# Replacements in an antibody Fv against excinuclease ABC subunit C

Target, bacterial excinuclease ABC subunit C: MYDVYILQSKTSHRYYAGSTQDLANRFDEHNRGESRSTRSGIPWVVVQVEHFETRAEAMAQEKRIKSRGIARYLAGVGKQPG

Starting Fv, numbered sequentially along each chain: VH: EVQLVESGGSVVQPGRALRLSCAASGITIELGAAYWVRQAPGKGLEWLGVILLFTGKPYYADSVKGRFTISRDNSKNTLYLQMNSLRIEDTAVYYCAKDYLIRSGTVEYKVVWGQGTTVTVSS VL: QSVLTQPRSVSGSPGQSVTISCTGTSSDIGGYNYVSWYQQHPGKAPKFMIYDVSKRASGVPDRFSGSKSGNTASLIISGLQAEDEADYYCSSYAGAGIYVFGGGTQLTVL

Co-folded model of the target and the binder:
Amino acid sequence: MYDVYILQSKTSHRYYAGSTQDLANRFDEHNRGESRSTRSGIPWVVVQVEHFETRAEAMAQEKRIKSRGIARYLAGVGKQPG
Amino acid sequence: EVQLVESGGSVVQPGRALRLSCAASGITIELGAAYWVRQAPGKGLEWLGVILLFTGKPYYADSVKGRFTISRDNSKNTLYLQMNSLRIEDTAVYYCAKDYLIRSGTVEYKVVWGQGTTVTVSS
Amino acid sequence: QSVLTQPRSVSGSPGQSVTISCTGTSSDIGGYNYVSWYQQHPGKAPKFMIYDVSKRASGVPDRFSGSKSGNTASLIISGLQAEDEADYYCSSYAGAGIYVFGGGTQLTVL
């Protein structure tokens, strides 16, 4: 199982997208400052998770989200609060 | 319509425990962050803590750390505040709040508050 | 109690503008662009007004605006109306997962 996830910074409300096999651990790593790309935005919250069976599918989706722009992607995929 | 409803406030004696509930509707409490805030009579707002809902990891204000615990039950779509070793100075209206994204052609950030539940600690 | 300083009260006449200040430190307002403003009428829950220093929440009239300079954030209310009479609170992220509120400002519309 692979997860494509979108985080929002609670210090700037900017977004981050990534993929992982263990989102709970990866999320904690981000909030502990273990990734340079997200360190300045701590704390982060998860705002979207998409599940995939294969790494190739997850990586393709992550790339699609990043190429569209994360905020634009979020606006286009739903009206669900939360 | 996103709504939060607090419950469980009552009159209790010092040293007792009390659990407050915050039931959410129109939104799930599986993602984002949620907060507890209190307001003593005639006083300002005091932030008590936040829970990062994906993992359930909480952060607390120093004034309540060690006595209060924030948790949630996703199956009941409900946030909790467990208050132990209550003191007279814990007398307040307790609010829950939840952030969320409105995603309708744009992405807008919003925080919804409940109407509050009153806790009175007196001997 | 709070680490953010607001004036206890401000006042203005209908149609005028007022500014409510919120002063913190380099460890909160000065260090992050995470300032929010809340309006609270008597007996009511706070209402989310401004976030990220200057962005209006959905449904908030454009006469409400926010800014910051250094360690001081400001809420500006132009074209004052009677309904704007309320308490106003700022908040900011303060590091290490902690958020803080200002002490509140009572706005009177004369």

Every structure and every effect on binding described here comes from computation, not from experiment.

Trial 1. Heavy-chain Leu31, in CDR-H1, rests against target Val46 and Val47. What does Leu31Tyr do? Prediction: The replacement is predicted to be harmless but brings no gain, so it is not kept. Tyrosine also reaches target Gln48 and Val49, suggesting that this strand has room for a ring without rewarding it.

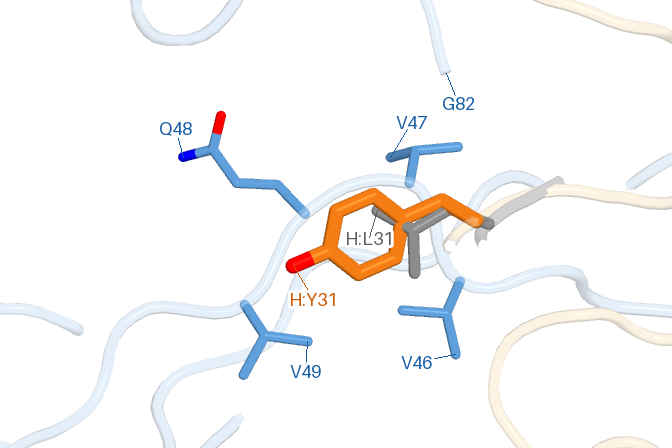
Heavy-chain Leu31Tyr, with the old side chain gray, the new one orange, and target Val46 to Val49 and Gly82 blue. Each close-up shows one of several predicted models, with close polar atoms joined by dashes; a bond that most other predictions lack is treated as absent in the text.

Trial 2. In CDR-H3, heavy-chain Leu101 touches target Tyr15 and Val47, while heavy-chain Tyr109 hydrogen-bonds to target Lys10 and touches His13. Light-chain Tyr34 meets target Lys10, Thr11 and His13, and light-chain Asp52 hydrogen-bonds to that histidine. What follows from heavy-chain Leu101Ile and Tyr109Thr with light-chain Tyr34Lys and Asp52Thr? Prediction: The set is predicted to be very harmful and is dropped. No reliable complex emerges. Removing two rings and adding positive charge near target Lys10 may both contribute.

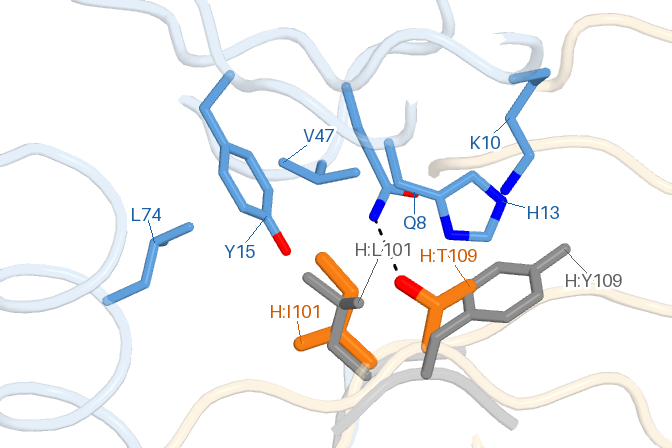
Heavy-chain Leu101Ile and Tyr109Thr with target Lys10, His13, Tyr15 and Val47.

Trial 3. Heavy-chain Gly26 has no steady contact, heavy-chain Ile27 grazes target Pro81, and light-chain Asn33 grazes target Thr11. What if heavy-chain Gly26Arg and Ile27Val and light-chain Asn33Asp accompany heavy-chain Tyr109Val, beside target Lys10 and His13? Prediction: Together they are predicted to be neutral, and the parent sequence stays. Heavy-chain Val27 settles against target Pro81, while heavy-chain Val109 still touches target His13 but loses the hydrogen bond. That bond seems dispensable, unless the other replacements compensate.

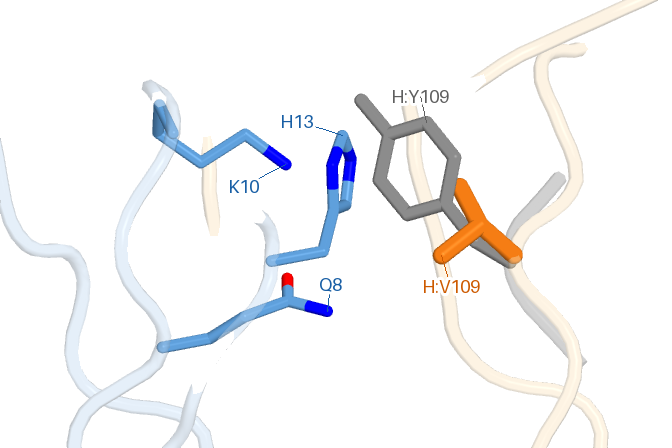
Heavy-chain Tyr109Val with target Gln8, Lys10 and His13.

Trial 4. Heavy-chain Ala33 brushes target Val45, and heavy-chain Tyr100 brushes target Pro81 and Gly82. How do Ala33Phe and Tyr100Ile fare alongside heavy-chain Leu31Tyr, on target Val46 and Val47, and light-chain Tyr34Leu, on target Lys10, Thr11 and His13? Prediction: This combination is predicted to be severely harmful and is discarded. The Fv cannot be placed with confidence. Since Leu31Tyr alone is tolerated, the other replacements are probably involved, perhaps through crowding by phenylalanine.

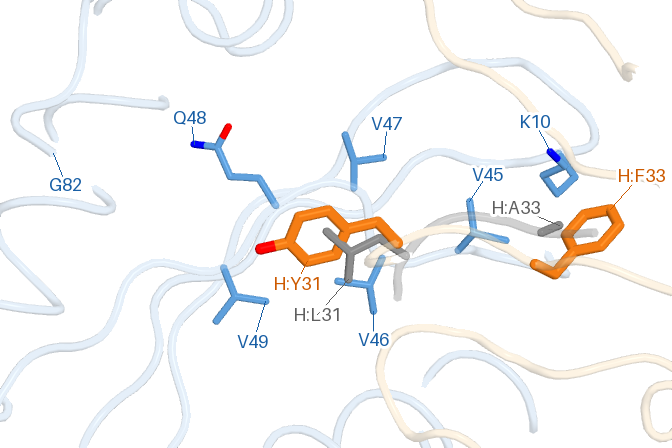
Heavy-chain Leu31Tyr and Ala33Phe with target Lys10 and Val45 to Val49.

Trial 5. Heavy-chain Thr55, in CDR-H2, lies against target Phe27. What comes of Thr55Asn? Prediction: It is predicted to be helpful and enters the parent sequence. Asparagine keeps the ring contact and hydrogen-bonds to target Asp28 on the same helix. Its amide extends farther than threonine's hydroxyl, which probably brings the carboxylate within reach.

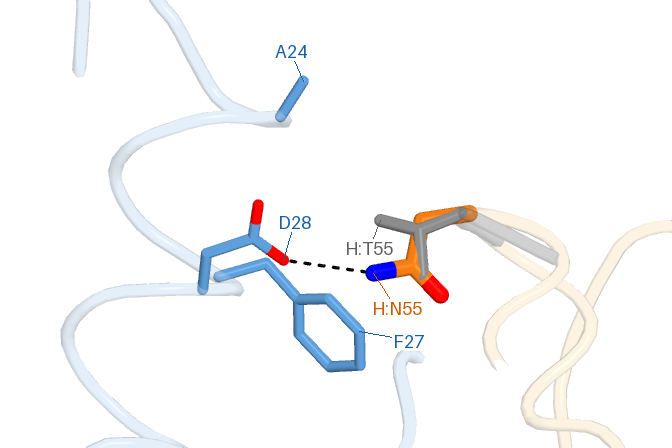
Heavy-chain Thr55Asn with target Ala24, Phe27 and Asp28.

Trial 6. Light-chain Asp52, in CDR-L2, touches and hydrogen-bonds to target His13. What is the effect of Asp52Tyr? Prediction: Tyrosine is predicted to be very harmful, so aspartate stays. There is no dependable model of the new contacts, but a bulky ring may not fit where a small acid meets the histidine.

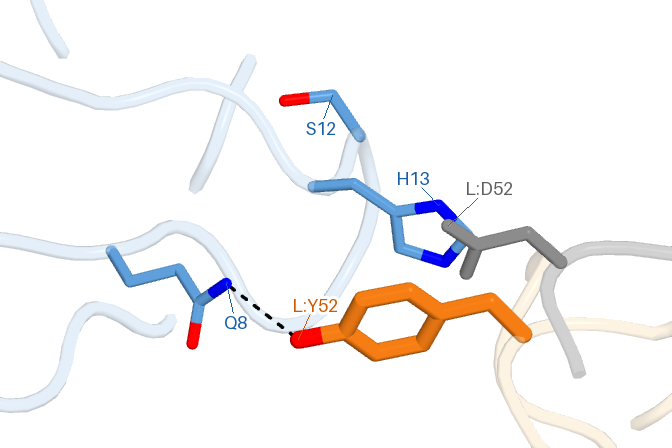
Light-chain Asp52Tyr with target Gln8, Ser12 and His13.

Trial 7. Light-chain Asn33 grazes target Thr11, and its CDR-L1 neighbor Tyr34 hydrogen-bonds to target Lys10 while touching Thr11 and His13. Light-chain Asp52 bonds to that histidine, and light-chain Gly97 has no steady partner. What do Asn33Gly, Tyr34Ser, Asp52Glu and Gly97Gln do together? Prediction: The set is predicted to be helpful, and all four are kept. Light-chain Ser34 touches target Thr11, which the new glycine only skims. Light-chain Glu52 lies against target Ser12 and His13, light-chain Gln97 brushes target Asn31 and Pro43, and light-chain Tyr51 now meets target His13. The target loop may sit more comfortably, though no single replacement can be credited.

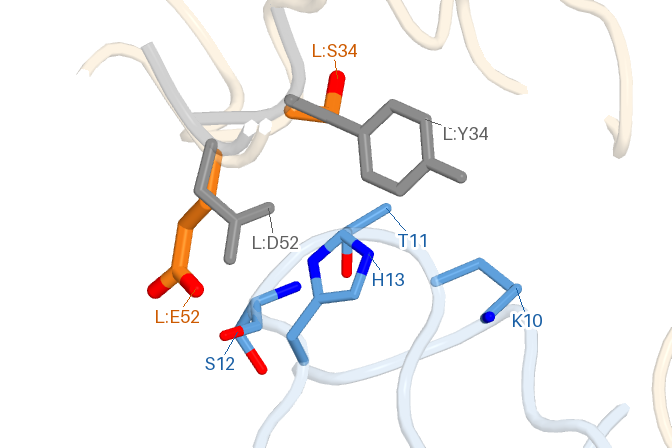
Light-chain Tyr34Ser and Asp52Glu with target Lys10 to His13.

Trial 8. Heavy-chain Gly32 shares a backbone hydrogen bond with target Val46, and heavy-chain Leu52 touches target Phe27. Heavy-chain Arg103 hydrogen-bonds to target Gln48 and the Leu74 backbone. What happens with heavy-chain Gly32Asn, Leu52Ala and Arg103Glu, plus light-chain Ser34Asp against target Thr11? Prediction: These replacements are predicted to be highly harmful, and none is kept. The bound arrangement becomes uncertain. Charge reversal, lost hydrophobic surface and crowding at the glycine are all plausible causes.

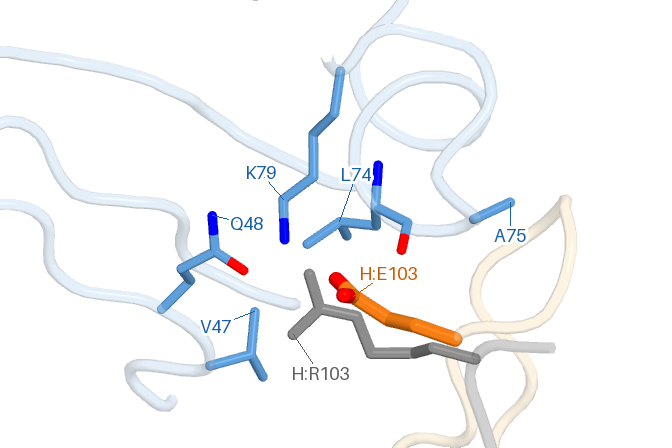
Heavy-chain Arg103Glu, laid onto the earlier design's pose, with target Val47, Gln48 and Leu74.

Trial 9. Light-chain Gly33, in CDR-L1, skims target Thr11. Does Gly33Ala matter? Prediction: The added methyl is predicted to be harmless, with no benefit, and glycine stays. Alanine makes the same faint contact, so this position appears peripheral.

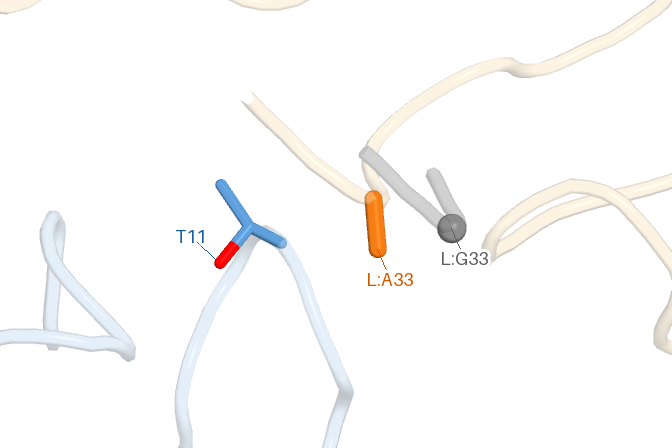
Light-chain Gly33Ala with target Thr11.

Trial 10. Light-chain Tyr93, in CDR-L3, contacts target Thr11 and Pro43. How does Tyr93Leu fare? Prediction: Leucine is predicted to be helpful and joins the parent sequence. It keeps target Pro43 and trades Thr11 for Lys10, perhaps because a branched aliphatic group fits better between proline and the lysine's hydrocarbon stem. Elsewhere, the heavy chain gains contact with target Gln48, Ala71 and Gly78 but loses its hydrogen bond to the Leu74 backbone.

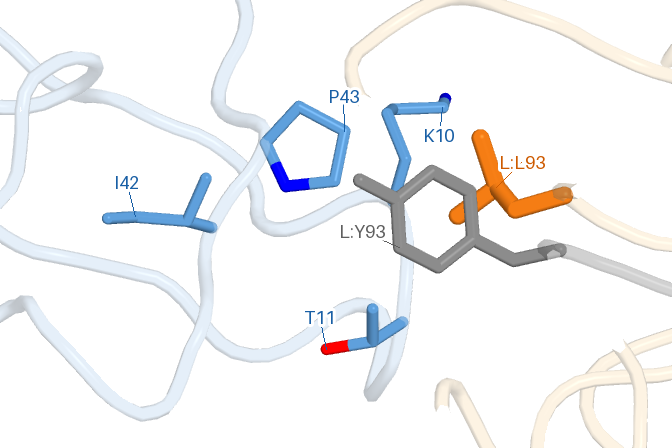
Light-chain Tyr93Leu with target Lys10, Thr11, Ile42 and Pro43.

Trial 11. Heavy-chain Leu31 spans target Val46 to Gln48, and heavy-chain Arg103 hydrogen-bonds to target Gln48 and the Val47 backbone. Light-chain framework Tyr51 touches target His13, and light-chain Tyr99 grazes target Lys10. What results from heavy-chain Leu31Met and Arg103Asn with light-chain Tyr51Ser and Tyr99Asp? Prediction: The group is predicted to be very harmful, leaving the parent sequence unchanged. Methionine shifts toward target Val49, asparagine loses arginine's hydrogen bonds, and serine and aspartate make only faint contact. Heavy-chain Asp99 also loses its salt bridge to target Lys10. Any of these losses could contribute.

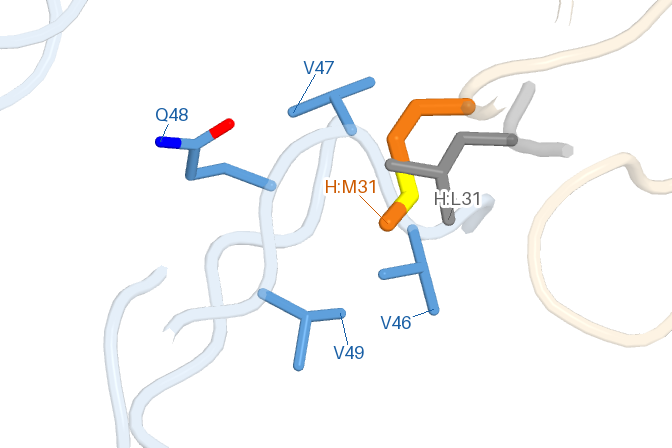
Heavy-chain Leu31Met with target Val46 to Val49.

Trial 12. Heavy-chain Leu52, in CDR-H2, leans on target Phe27. What does Leu52Gln change? Prediction: It is predicted to be harmful, and leucine remains. Glutamine still reaches the ring, but a polar amide probably suits it less well. CDR-H3 also loses contact with target Tyr15, Ala71 and Gly78, despite regaining a hydrogen bond to Leu74.

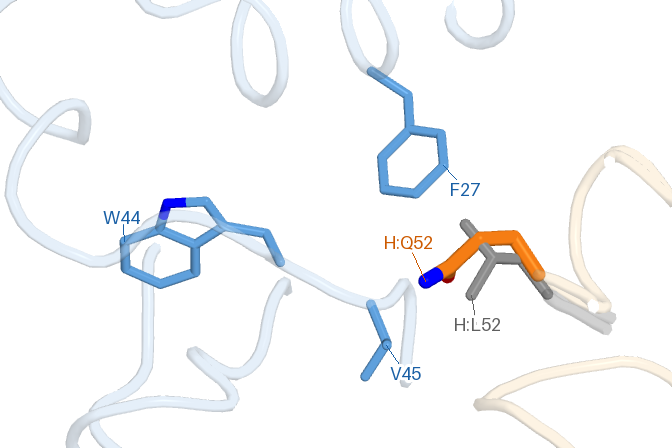
Heavy-chain Leu52Gln with target Phe27, Trp44 and Val45.

Trial 13. Heavy-chain Lys57, in CDR-H2, makes no lasting contact with the target. What follows from Lys57Gly? Prediction: Glycine is predicted to be very harmful and is not adopted. It makes no steady contact either, so local contacts do not explain the result. Among other shifts, heavy-chain Phe54 loses target Val49, and light-chain Gln97 loses a hydrogen bond to the target Trp44 backbone. Glycine might loosen the loop.

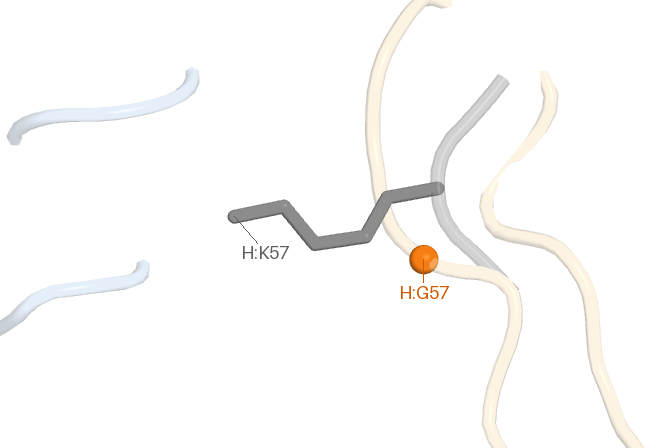
Heavy-chain Lys57Gly, with the old binder laid onto the new pose and no target residue near enough to draw.

Trial 14. Light-chain Tyr99, in CDR-L3, just reaches target Lys10. What is expected of Tyr99Lys? Prediction: The replacement is predicted to be strongly harmful, so tyrosine stays. No trustworthy complex is obtained. The two lysines may repel each other, or the ring may support neighboring binder loops.

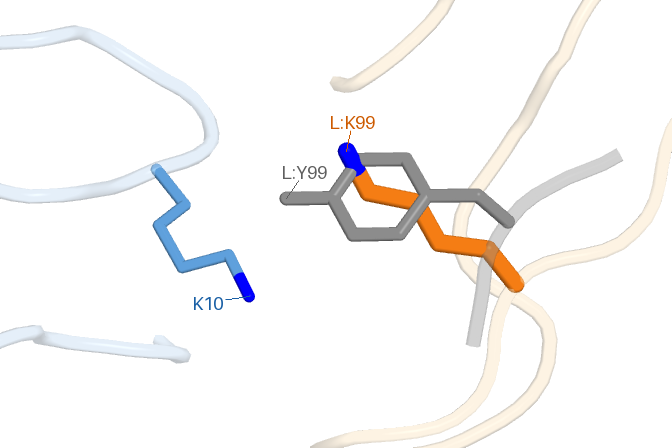
Light-chain Tyr99Lys with target Lys10.

Trial 15. Heavy-chain Ser104, in CDR-H3, lightly touches target Lys79. What about Ser104Gly? Prediction: It is predicted to be neutral and is not carried forward. Glycine brushes target Ala75 instead, and new light-chain hydrogen bonds to the target backbone at Lys10 and His13 bring no net gain. The serine side chain apparently contributes little.

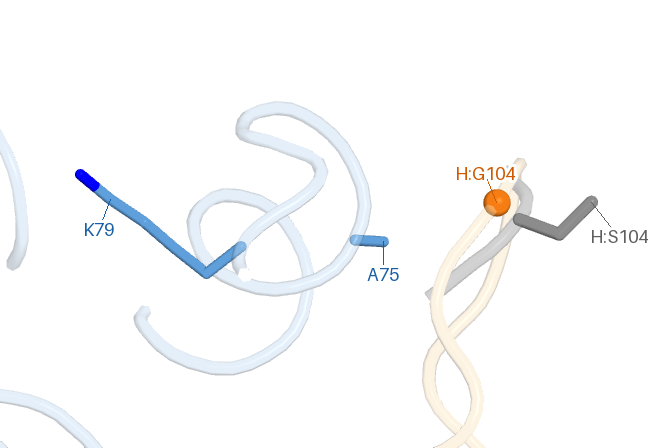
Heavy-chain Ser104Gly with target Ala75 and Lys79.

Trial 16. Light-chain Ala96, in CDR-L3, has no consistent target contact. What does Ala96Phe do? Prediction: Phenylalanine is predicted to be helpful and is kept. Its ring reaches target Asn31, Ile42 and Pro43. Covering this largely nonpolar patch probably outweighs the contact lost between heavy-chain Asn55 and target Phe27.

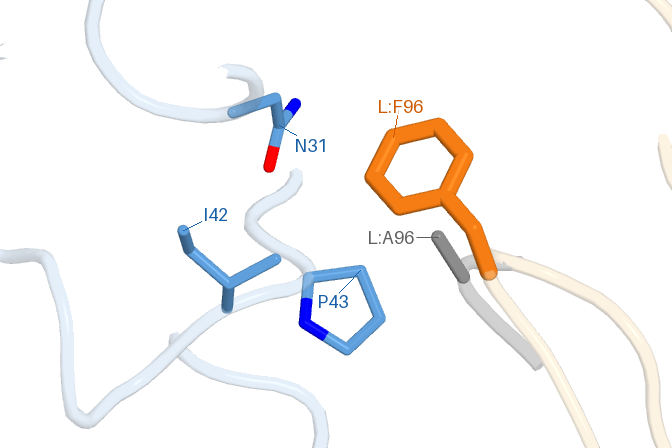
Light-chain Ala96Phe with target Asn31, Ile42 and Pro43.

The best design is predicted to bind far better than the start. It carries heavy-chain Thr55Asn and light-chain Asn33Gly, Tyr34Ser, Asp52Glu, Tyr93Leu, Ala96Phe and Gly97Gln.

Its sequence: VH: EVQLVESGGSVVQPGRALRLSCAASGITIELGAAYWVRQAPGKGLEWLGVILLFNGKPYYADSVKGRFTISRDNSKNTLYLQMNSLRIEDTAVYYCAKDYLIRSGTVEYKVVWGQGTTVTVSS VL: QSVLTQPRSVSGSPGQSVTISCTGTSSDIGGYGSVSWYQQHPGKAPKFMIYEVSKRASGVPDRFSGSKSGNTASLIISGLQAEDEADYYCSSLAGFQIYVFGGGTQLTVL

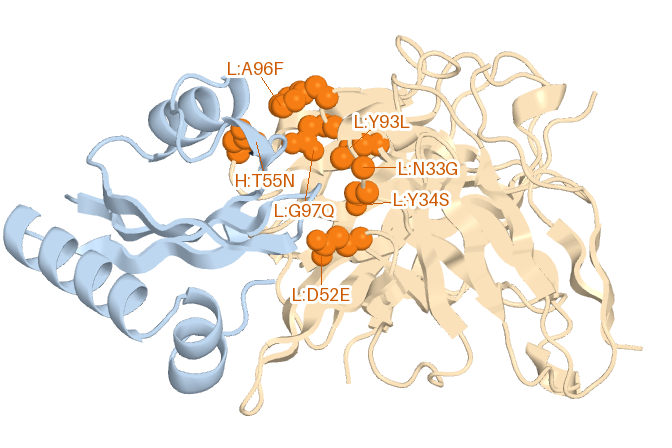
The final complex, with the target pale blue, the binder pale orange, and side chains that differ from the start as orange spheres.

What does this target want from a binder? In the heavy chain, the predictions favor hydrophobic side chains: Leu31 and Leu101 on the target strand around Val47, Leu52 and Phe54 at target Phe27, and Val107 against the target helix around Leu74. Heavy-chain Gly32, Asp99 and Arg103 add polar links to the target's Val46 backbone, Lys10 and Gln48, respectively. Most of these roles rest on the modelled structure rather than on isolated replacements. Asparagine is favored at heavy-chain position 55, although its hydrogen bond is not evident in the final complex.

In the light chain, the predictions favor nonpolar Leu93 and Phe96 around target Pro43. As a group with Gly33 and Gln97, they also favor a small Ser34 and an acidic Glu52 beside the target's Thr11 to His13. They disfavor glutamine at heavy-chain 52, tyrosine at light-chain 52, lysine at light-chain 99 and glycine at heavy-chain 57. The last two suggest that a position with little or no target contact is not necessarily free to change.